Scientist: The target is an ArsR family regulatory protein from Bacillota: MANRGEDDMNLLPALKALADENRLKIIVLLRRENYCVNALAHRLELSEAAISQHLKVLREADLVVGEKISYWVHYHVKEQNLKKIGLMLENLEDHIDVPPECQEDHERDCCN
The starting nanobody, numbered sequentially, is: EVQLVESGGGLVQAGGSLRLSCVASGIIDDLYVMAWYRQPPGNERDWVATINRYGTYYADSVKGRFTVSRDNAKNTLYLQMNSLEPEDTATYYCWDADEEIWGQGTLVTVSS

Predicted structure:
């Protein structure tokens, strides 16, 4: 497995993946202990199918990874990627393009 | 780029002890989820132990005999292996969940 490089998080898909109460709860639980699908389902009182779908969304956004432990797949949060999202939010201007600044010296044309 | 280098393997008599080290190199400040796996000769790679920020977890076959620990200041993961049995003979691999990378492995041979 190769490293992803310096600029490997896409902010918008990651934020969309985190924009769900149950997926946030999954992140919190996974940061506390290793869980498999059925343990998460029990803990959150959701079906295993629902948990599997939430994990799929998180995995496709590169926020979690599965680890085979004996006969079960346990999930872990990719902590560096969560940290990267936080830093990107603090520096949005580096990651989100906006229309160019006004070219005229008349501030009224830009703000009125 | 992050690389993992295991060391400390070798030949030991049954009942003996070894301590494995896994040094992470490159740009890595936080080792949140790391694990040890082992691959016995002619078999698949099996999970041994995991460490995260909240605790340590062990395969049933090694509980009470092996201890995983880490030193974040040195970017080093350890596996203390006591009461070794011939069934512990394997190549031991270090794994980093955040980077999804493996070390090259270190061979442990336990003779009876």
């Amino acid at each position: 497995m190769a490293n992803r490089g310096e600029d490997d998080m896409n902010l918008l898909p990651a934020l969309k993946a985190l924009a769900d109460e149950n997926r946030l709860k999954i992140i919190v639980l996974l940061r506390r202990e290793n869980y498999c699908v059925n343990a998460l389902a029990h803990r959150l009182e959701l079906s295993e199918a629902a948990i599997s779908q939430h994990l799929k969304v998180l995995r496709e956004a590169d926020l979690v990874v599965g680890e085979k432990i004996s006969y079960w797949v346990h999930y872990h949060v990719k902590e560096q990627n969560l940290k990267k999202i936080g830093l990107m939010l603090e520096n949005l201007e580096d990651h989100i393009d906006v229309p160019p600044e006004c070219q005229e010296d008349h501030e009224r044309d830009c703000c009125n | 780029e992050v690389q993992l280098v295991e060391s400390g393997g070798g030949l030991v008599q049954a009942g003996g002890s070894l301590r494995l080290s896994c040094v992470a190199s490159g740009i890595i400040d936080d080792l949140y989820v790391m694990a040890w796996y082992r691959q016995p000769p002619g078999n698949e790679r099996d999970w041994v132990a995991t460490i995260n920020r909240y605790g340590t977890y062990y395969a049933d076959s090694v509980k009470g005999r092996f201890t995983v620990s880490r030193d974040n200041a040195k970017n080093t993961l350890y596996l203390q292996m006591n009461s070794l049995e011939p069934e512990d003979t394997a190549t031991y691999y270090c794994w980093d969940a955040d980077e999804e990378i493996w070390g090259q492995g270190t061979l442990v041979t336990v003779s009876s």

Colleague: Every structure and every effect on binding here is a computational prediction, not a measurement.

Scientist: Does binding get worse or better with W95N?

Colleague: Worse, the prediction says, so we keep the starting design. A large aromatic in the binder's CDR3 becomes a small amide, but neither version docks convincingly, so contacts can't explain the loss.

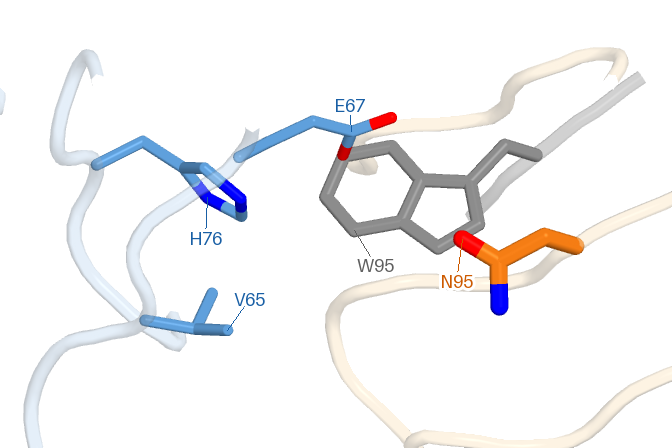
W95N is shown near target Val65, Glu67 and His76, with the old side chain gray, the new one orange and target residues blue. These views use one predicted model apiece and draw its polar contacts as dashes; only those that persist from model to model count as bonds in the text.

Scientist: Is the E100R variant worse at binding than the running best?

Colleague: Yes, it's predicted to be worse and is dropped. It reverses a CDR3 charge, though there is still no dependable pose to interpret.

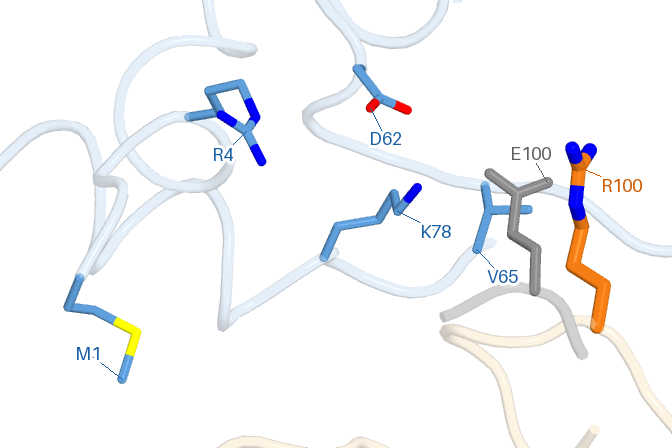
E100R is shown with target Asp62, Val65 and Lys78.

Scientist: Is T50R/Y57H expected to enhance or reduce affinity?

Colleague: Expected to enhance it, making this the running best. A credible pose appears. In CDR2, Arg50 hydrogen-bonds to target Asn34 and rests against His76, on a target strand. Binder His57 lies against target Arg32 and Glu33, hydrogen-bonding to the Arg32 backbone. Both may help anchor the loop, but I can't divide the credit.

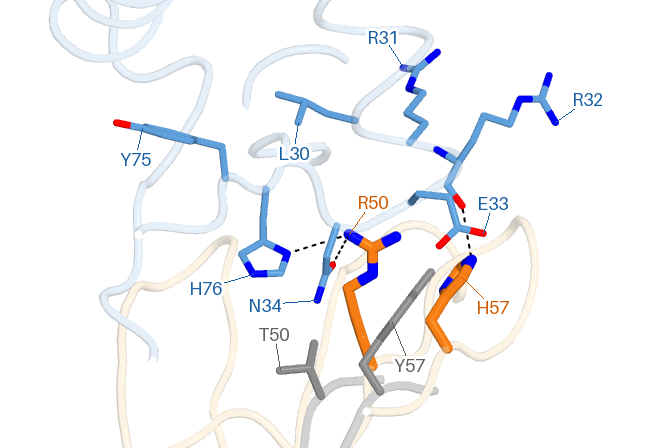
T50R/Y57H is shown with target Arg32, Glu33, Asn34 and His76.

Scientist: True or false: E99N would cost the binder some binding.

Colleague: False; predicted binding is about the same, and the running best stands. Neither the acid nor the amide at this CDR3 position keeps a consistent hold on the target.

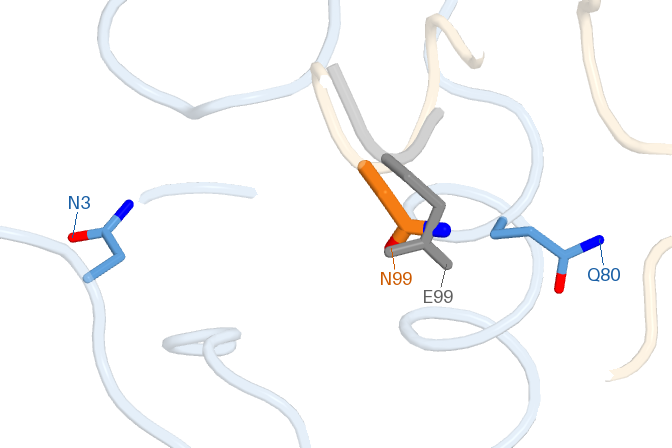
E99N is shown with target Asn3 and Gln80.

Scientist: Does R50T/A97W make binding worse or better?

Colleague: Much worse, most likely, so it's discarded. Binder Arg50 and Ala97 both sat against target His76, and the pose now becomes unreliable. Threonine may lack arginine's reach to target Asn34, or tryptophan may be too bulky where alanine fitted.

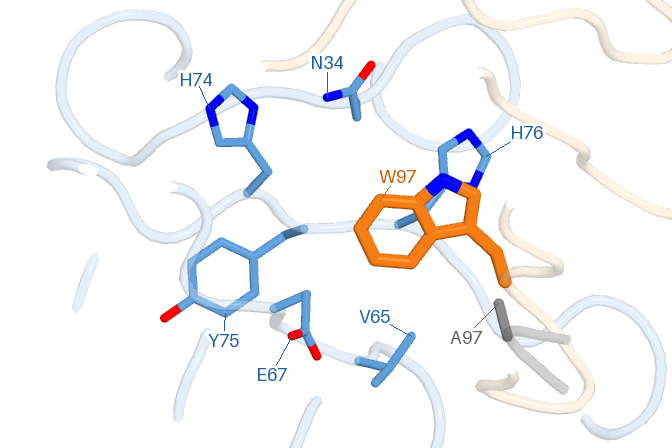
A97W is shown with target Val65, Glu67 and His76.

Scientist: Is N52Y/E100D a weaker binder than the running best?

Colleague: Yes, far weaker in the prediction, with no convincing pose, and we leave it. In CDR2, Asn52 hydrogen-bonded to the backbone of target Arg31. Binder Glu100 touched target Val65 and formed a salt bridge with Lys78, despite the like charge of nearby Asp62. A bulky ring could disrupt the first contact, and a shorter acid could miss the lysine.

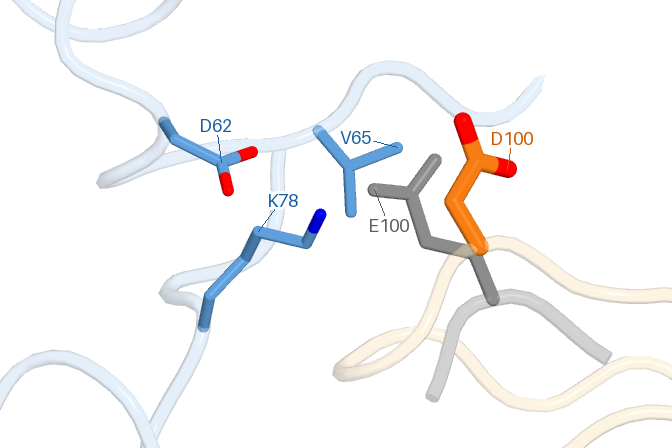
E100D is shown with target Asp62, Val65 and Lys78.

Scientist: Should V33S/R50T/W95L/E99N raise or lower affinity?

Colleague: It's expected to raise it, and all four carry forward. Binder Val33, in CDR1, and Trp95 both pressed on target His76, which Ser33 and Leu95 only graze. Position 95 also loses target Val65 and Glu67, and framework Tyr37 leaves target Ile69. Thr50 keeps target His76 but gives up the Asn34 hydrogen bond, while Asn99 has no lasting partner.

These losses don't explain the gain, though smaller side chains might relieve crowding. Since Thr50 is tolerated here, Trp97 becomes the likelier culprit in R50T/A97W.

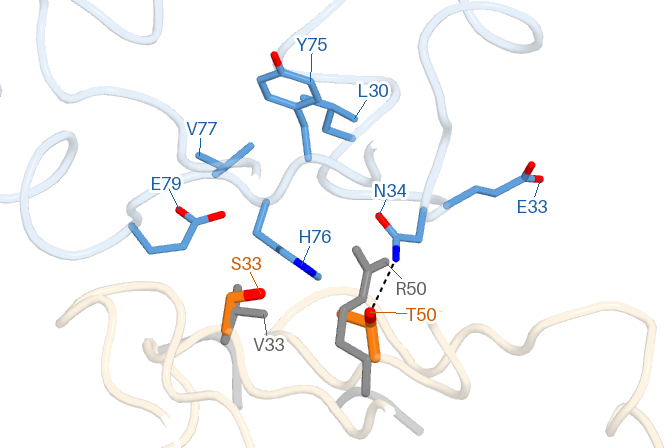
R50T and V33S are shown with target Asn34, His76 and Val77.

Scientist: True or false: T50I/N52D/R53N/D98Y would lose binding.

Colleague: True, a large loss is predicted, and none is kept. Docking becomes uncertain. Binder Thr50 touched target His76, Asn52 bonded to the backbone of target Arg31, and Arg53 sat near that arginine's like charge. In CDR3, Asp98 accepted hydrogen bonds from the backbone of target Glu79 and Gln80. A carboxylate suits those helix amides in a way tyrosine would struggle to copy, but any of the four could be responsible.

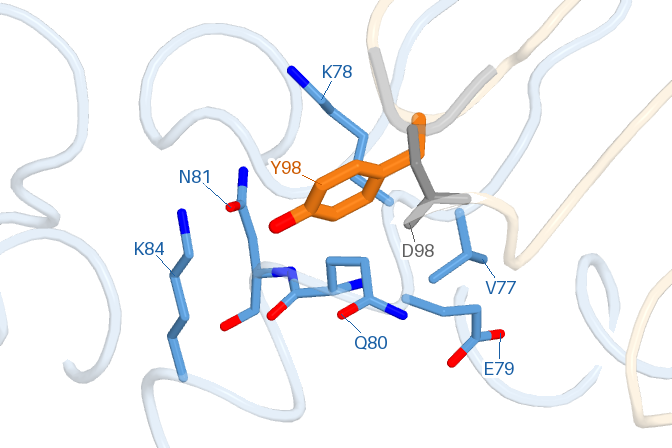
D98Y, laid onto the earlier pose, is shown with target Lys78, Glu79 and Gln80.

Scientist: Is binding worse or better with N52K?

Colleague: Better, most likely, and it becomes the running best. Where asparagine bonded to the target's Arg31 backbone, lysine hydrogen-bonds to the backbones of Leu30, Glu33 and Tyr75, and to His76. Its long chain also lies along target Arg32, Glu33 and His76. A positive amine among backbone carbonyls plausibly explains the gain.

The pose shifts too. In CDR1, Asp29 gains a salt bridge to target Lys83, and the Asp30 backbone bonds to target Gln80. Binder Leu31, Tyr37 and Trp47 lose contacts with target Lys83, His76 and Asn34, respectively.

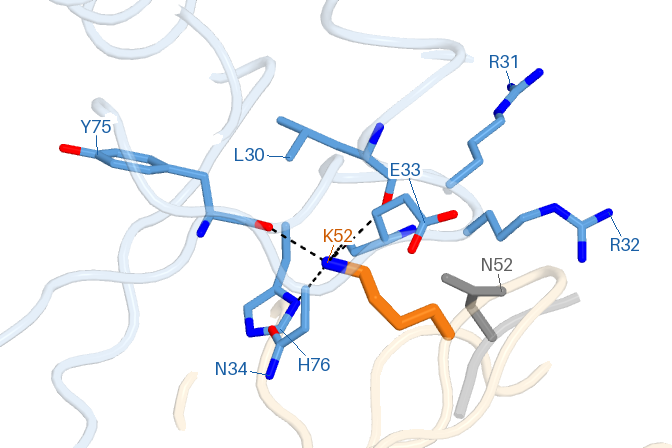
N52K is shown with target Leu30, Glu33, Tyr75 and His76.

Scientist: Does R53S/Y54F bind less well than the running best?

Colleague: Yes, far less well by prediction, so it's set aside. Both CDR2 residues lay against target Arg31 and paired with its backbone. Binder Arg53 also formed a salt bridge to target Glu79, and Tyr54 contacted target Arg32. Serine can't make that bridge and phenylalanine lacks the hydroxyl; either change might explain why no firm pose remains.

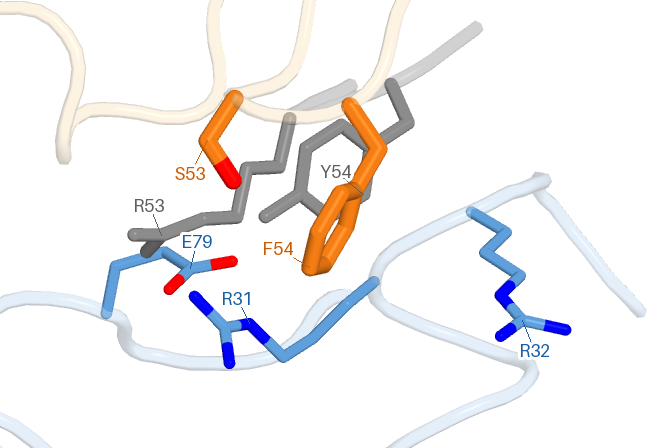
Y54F and R53S are shown with target Arg31, Arg32 and Glu79.

Scientist: Is Y32F/D98K expected to enhance or reduce affinity?

Colleague: Expected to reduce it sharply, with no trustworthy pose, so the running best stays. In CDR1, Tyr32 leaned on target Glu79, while binder Asp98 only brushed the stretch around target Lys78. Lysine could be repelled there, though losing the tyrosine hydroxyl may matter too.

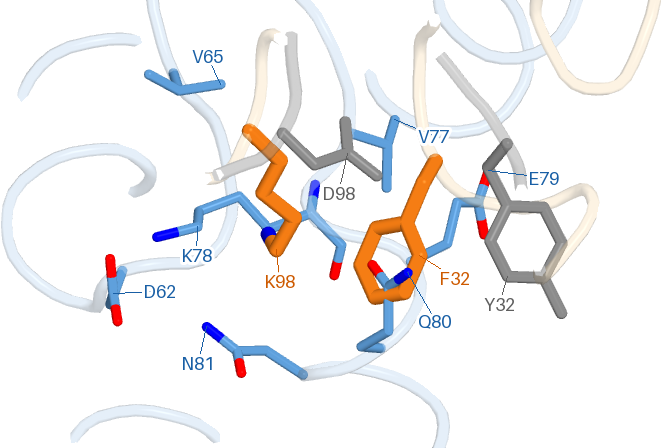
D98K and Y32F, laid onto the earlier pose, are shown with target Lys78, Glu79 and Gln80.

Scientist: True or false: S33F would cost some binding.

Colleague: True, predicted binding falls steeply, and we keep serine. Binder Ser33 sat against target His76, and with phenylalanine the complex no longer settles. Valine and serine both allowed docking, so the ring is probably too large.

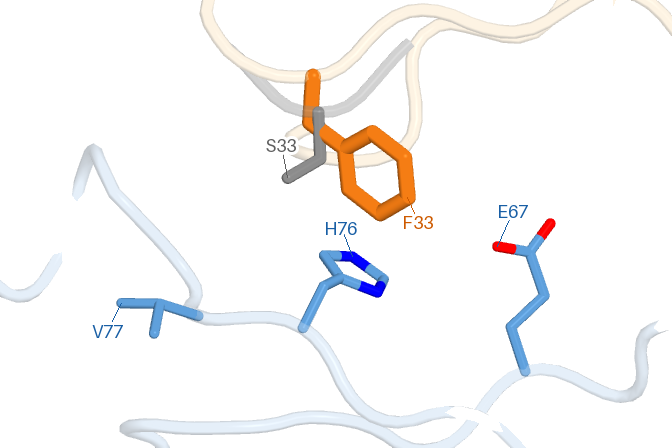
S33F is shown with target Glu67, His76 and Val77.

Scientist: Does R53S/G55N make binding worse or better?

Colleague: Much worse, most likely, and it's dropped for the running best. The pose is again unreliable. Binder Gly55 only skimmed target Arg31 and Arg32, although its flexibility may matter to CDR2. Both R53S candidates remove the bridge to target Glu79, which is suggestive, but neither isolates it.

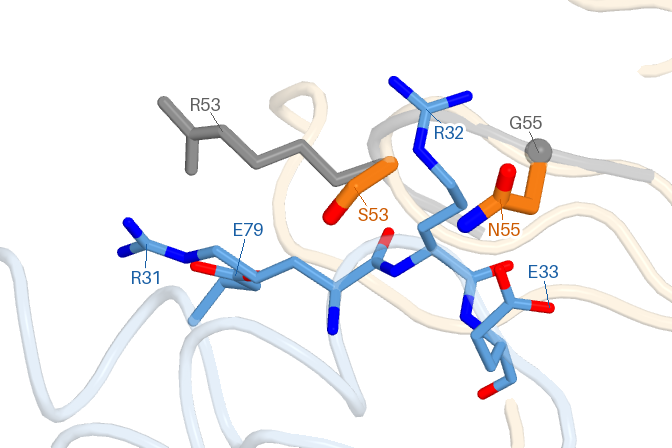
R53S and G55N, laid onto the earlier pose, are shown with target Arg31, Arg32 and Glu79.

Scientist: Is Y32R/K52T worse at binding than the running best?

Colleague: Yes, it's predicted to be far worse and isn't kept. Binder Arg32 swaps tyrosine's contact with target Glu79 for a hydrogen bond to Gln80. Binder Thr52 loses all of lysine's hydrogen bonds and just grazes target Arg31. The pose moves: binder Leu31 and Tyr37 regain contacts, but Asp29 and Asp30 lose target Lys83 and Gln80. Much of this reverses N52K, so I suspect the missing lysine.

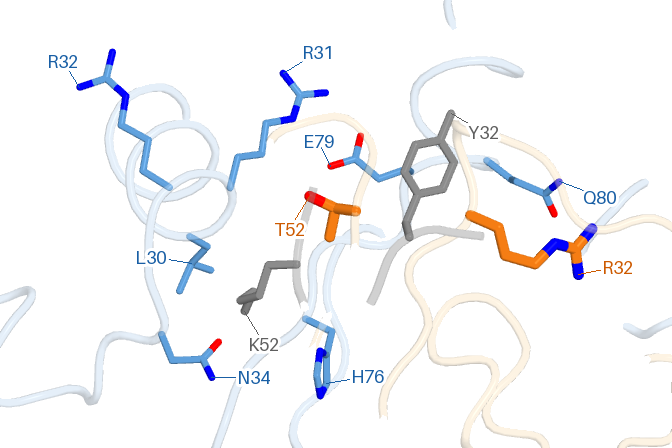
K52T and Y32R are shown with target Arg31, His76, Glu79 and Gln80.

Scientist: Should T50I/R53G raise or lower affinity?

Colleague: It's expected to lower it greatly, so we pass over it. No clear pose survives. Binder Thr50 had only glancing contact with target Asn34, Glu67 and His76, where isoleucine adds nonpolar bulk. Glycine removes the Arg53 side chain that lay on target Arg31 and bridged to Glu79, which seems the likelier cause.

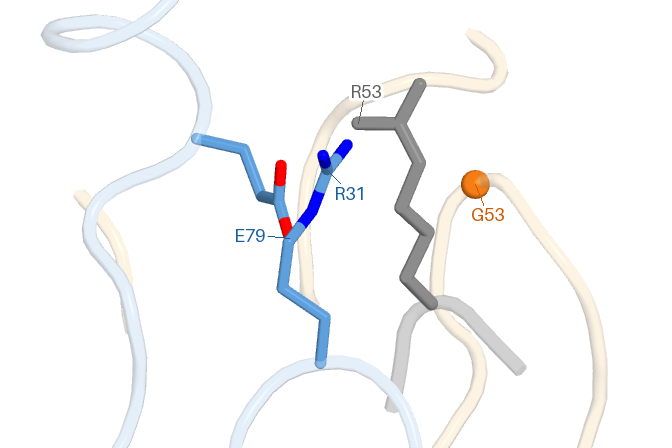
R53G is shown with target Arg31 and Glu79.

Scientist: True or false: A97L would cost the binder some binding.

Colleague: False; it gains predicted binding and becomes the running best. Alanine touched only target His76, while leucine also reaches Glu67. Binder Ser33 loses its His76 contact, but Asp98 settles against target Lys78 and bonds to the Glu79 backbone, and Asp29 meets target Gln80. Leucine seems to fill a space beside the target's strands that tryptophan may have overfilled.

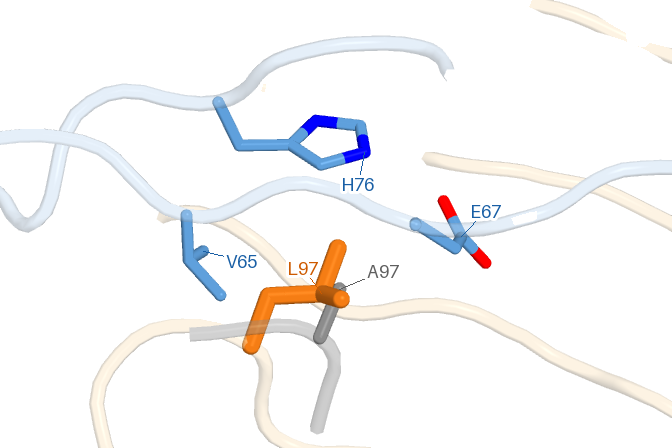
A97L is shown with target Val65, Glu67 and His76.

Scientist: Is binding worse or better with D30R?

Colleague: Most likely neither, so Asp30 stays. The binder's backbone here hydrogen-bonded to target Gln80. Arginine makes only faint contact with it, and binder Asp29 loses it too. The original bond didn't use the side chain, which may be why a charge reversal is tolerated.

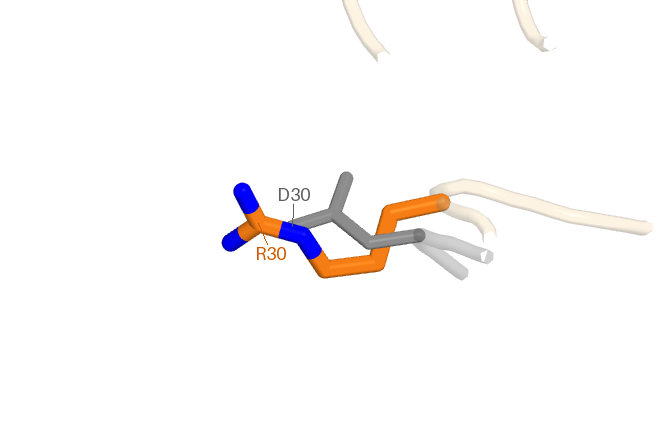
D30R is shown with no target residue close enough to draw.

Scientist: Which design is best overall?

Colleague: The one carrying V33S/N52K/Y57H/W95L/A97L/E99N, which has a confident modelled interface and is predicted to bind far better than the start: EVQLVESGGGLVQAGGSLRLSCVASGIIDDLYSMAWYRQPPGNERDWVATIKRYGTHYADSVKGRFTVSRDNAKNTLYLQMNSLEPEDTATYYCLDLDNEIWGQGTLVTVSS

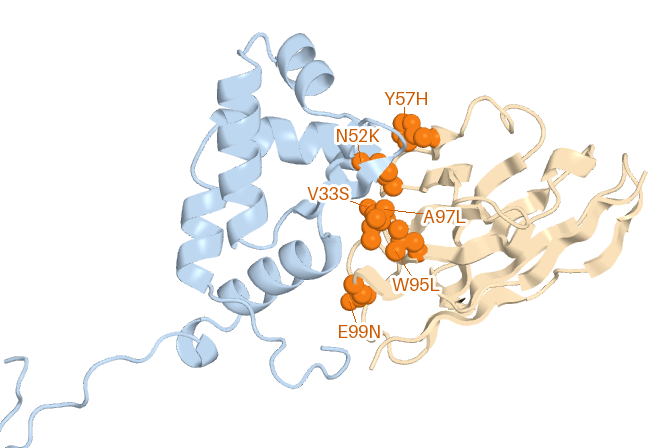
The final complex has the target in pale blue, the binder in pale orange and side chains that differ from the start as orange spheres.

Scientist: What does this target want from a binder?

Colleague: In CDR2, the predictions favor a long, positive Lys52 reaching the backbones of target Leu30, Glu33 and Tyr75. They also favor keeping Arg53 for target Glu79, with Tyr54 and His57 along the target's Arg31 to Asn34 stretch. In CDR3, they favor a medium-sized hydrophobic Leu97 against target Glu67 and His76, a short acidic Asp98 for the backbone of target Glu79 and Gln80, and Glu100 for target Lys78. In CDR1, Asp29 pairs with target Lys83, and Tyr32 rests on target Glu79 and Gln80. Only Lys52 and Leu97 are supported by single-mutation gains.

The predictions favor avoiding large rings at binder position 33 and probably 97, and avoiding shorter residues at 52 and 53 or positive ones at 98 and 100, though most of that evidence comes from combined mutations. Binder positions 30 and 99 look more forgiving.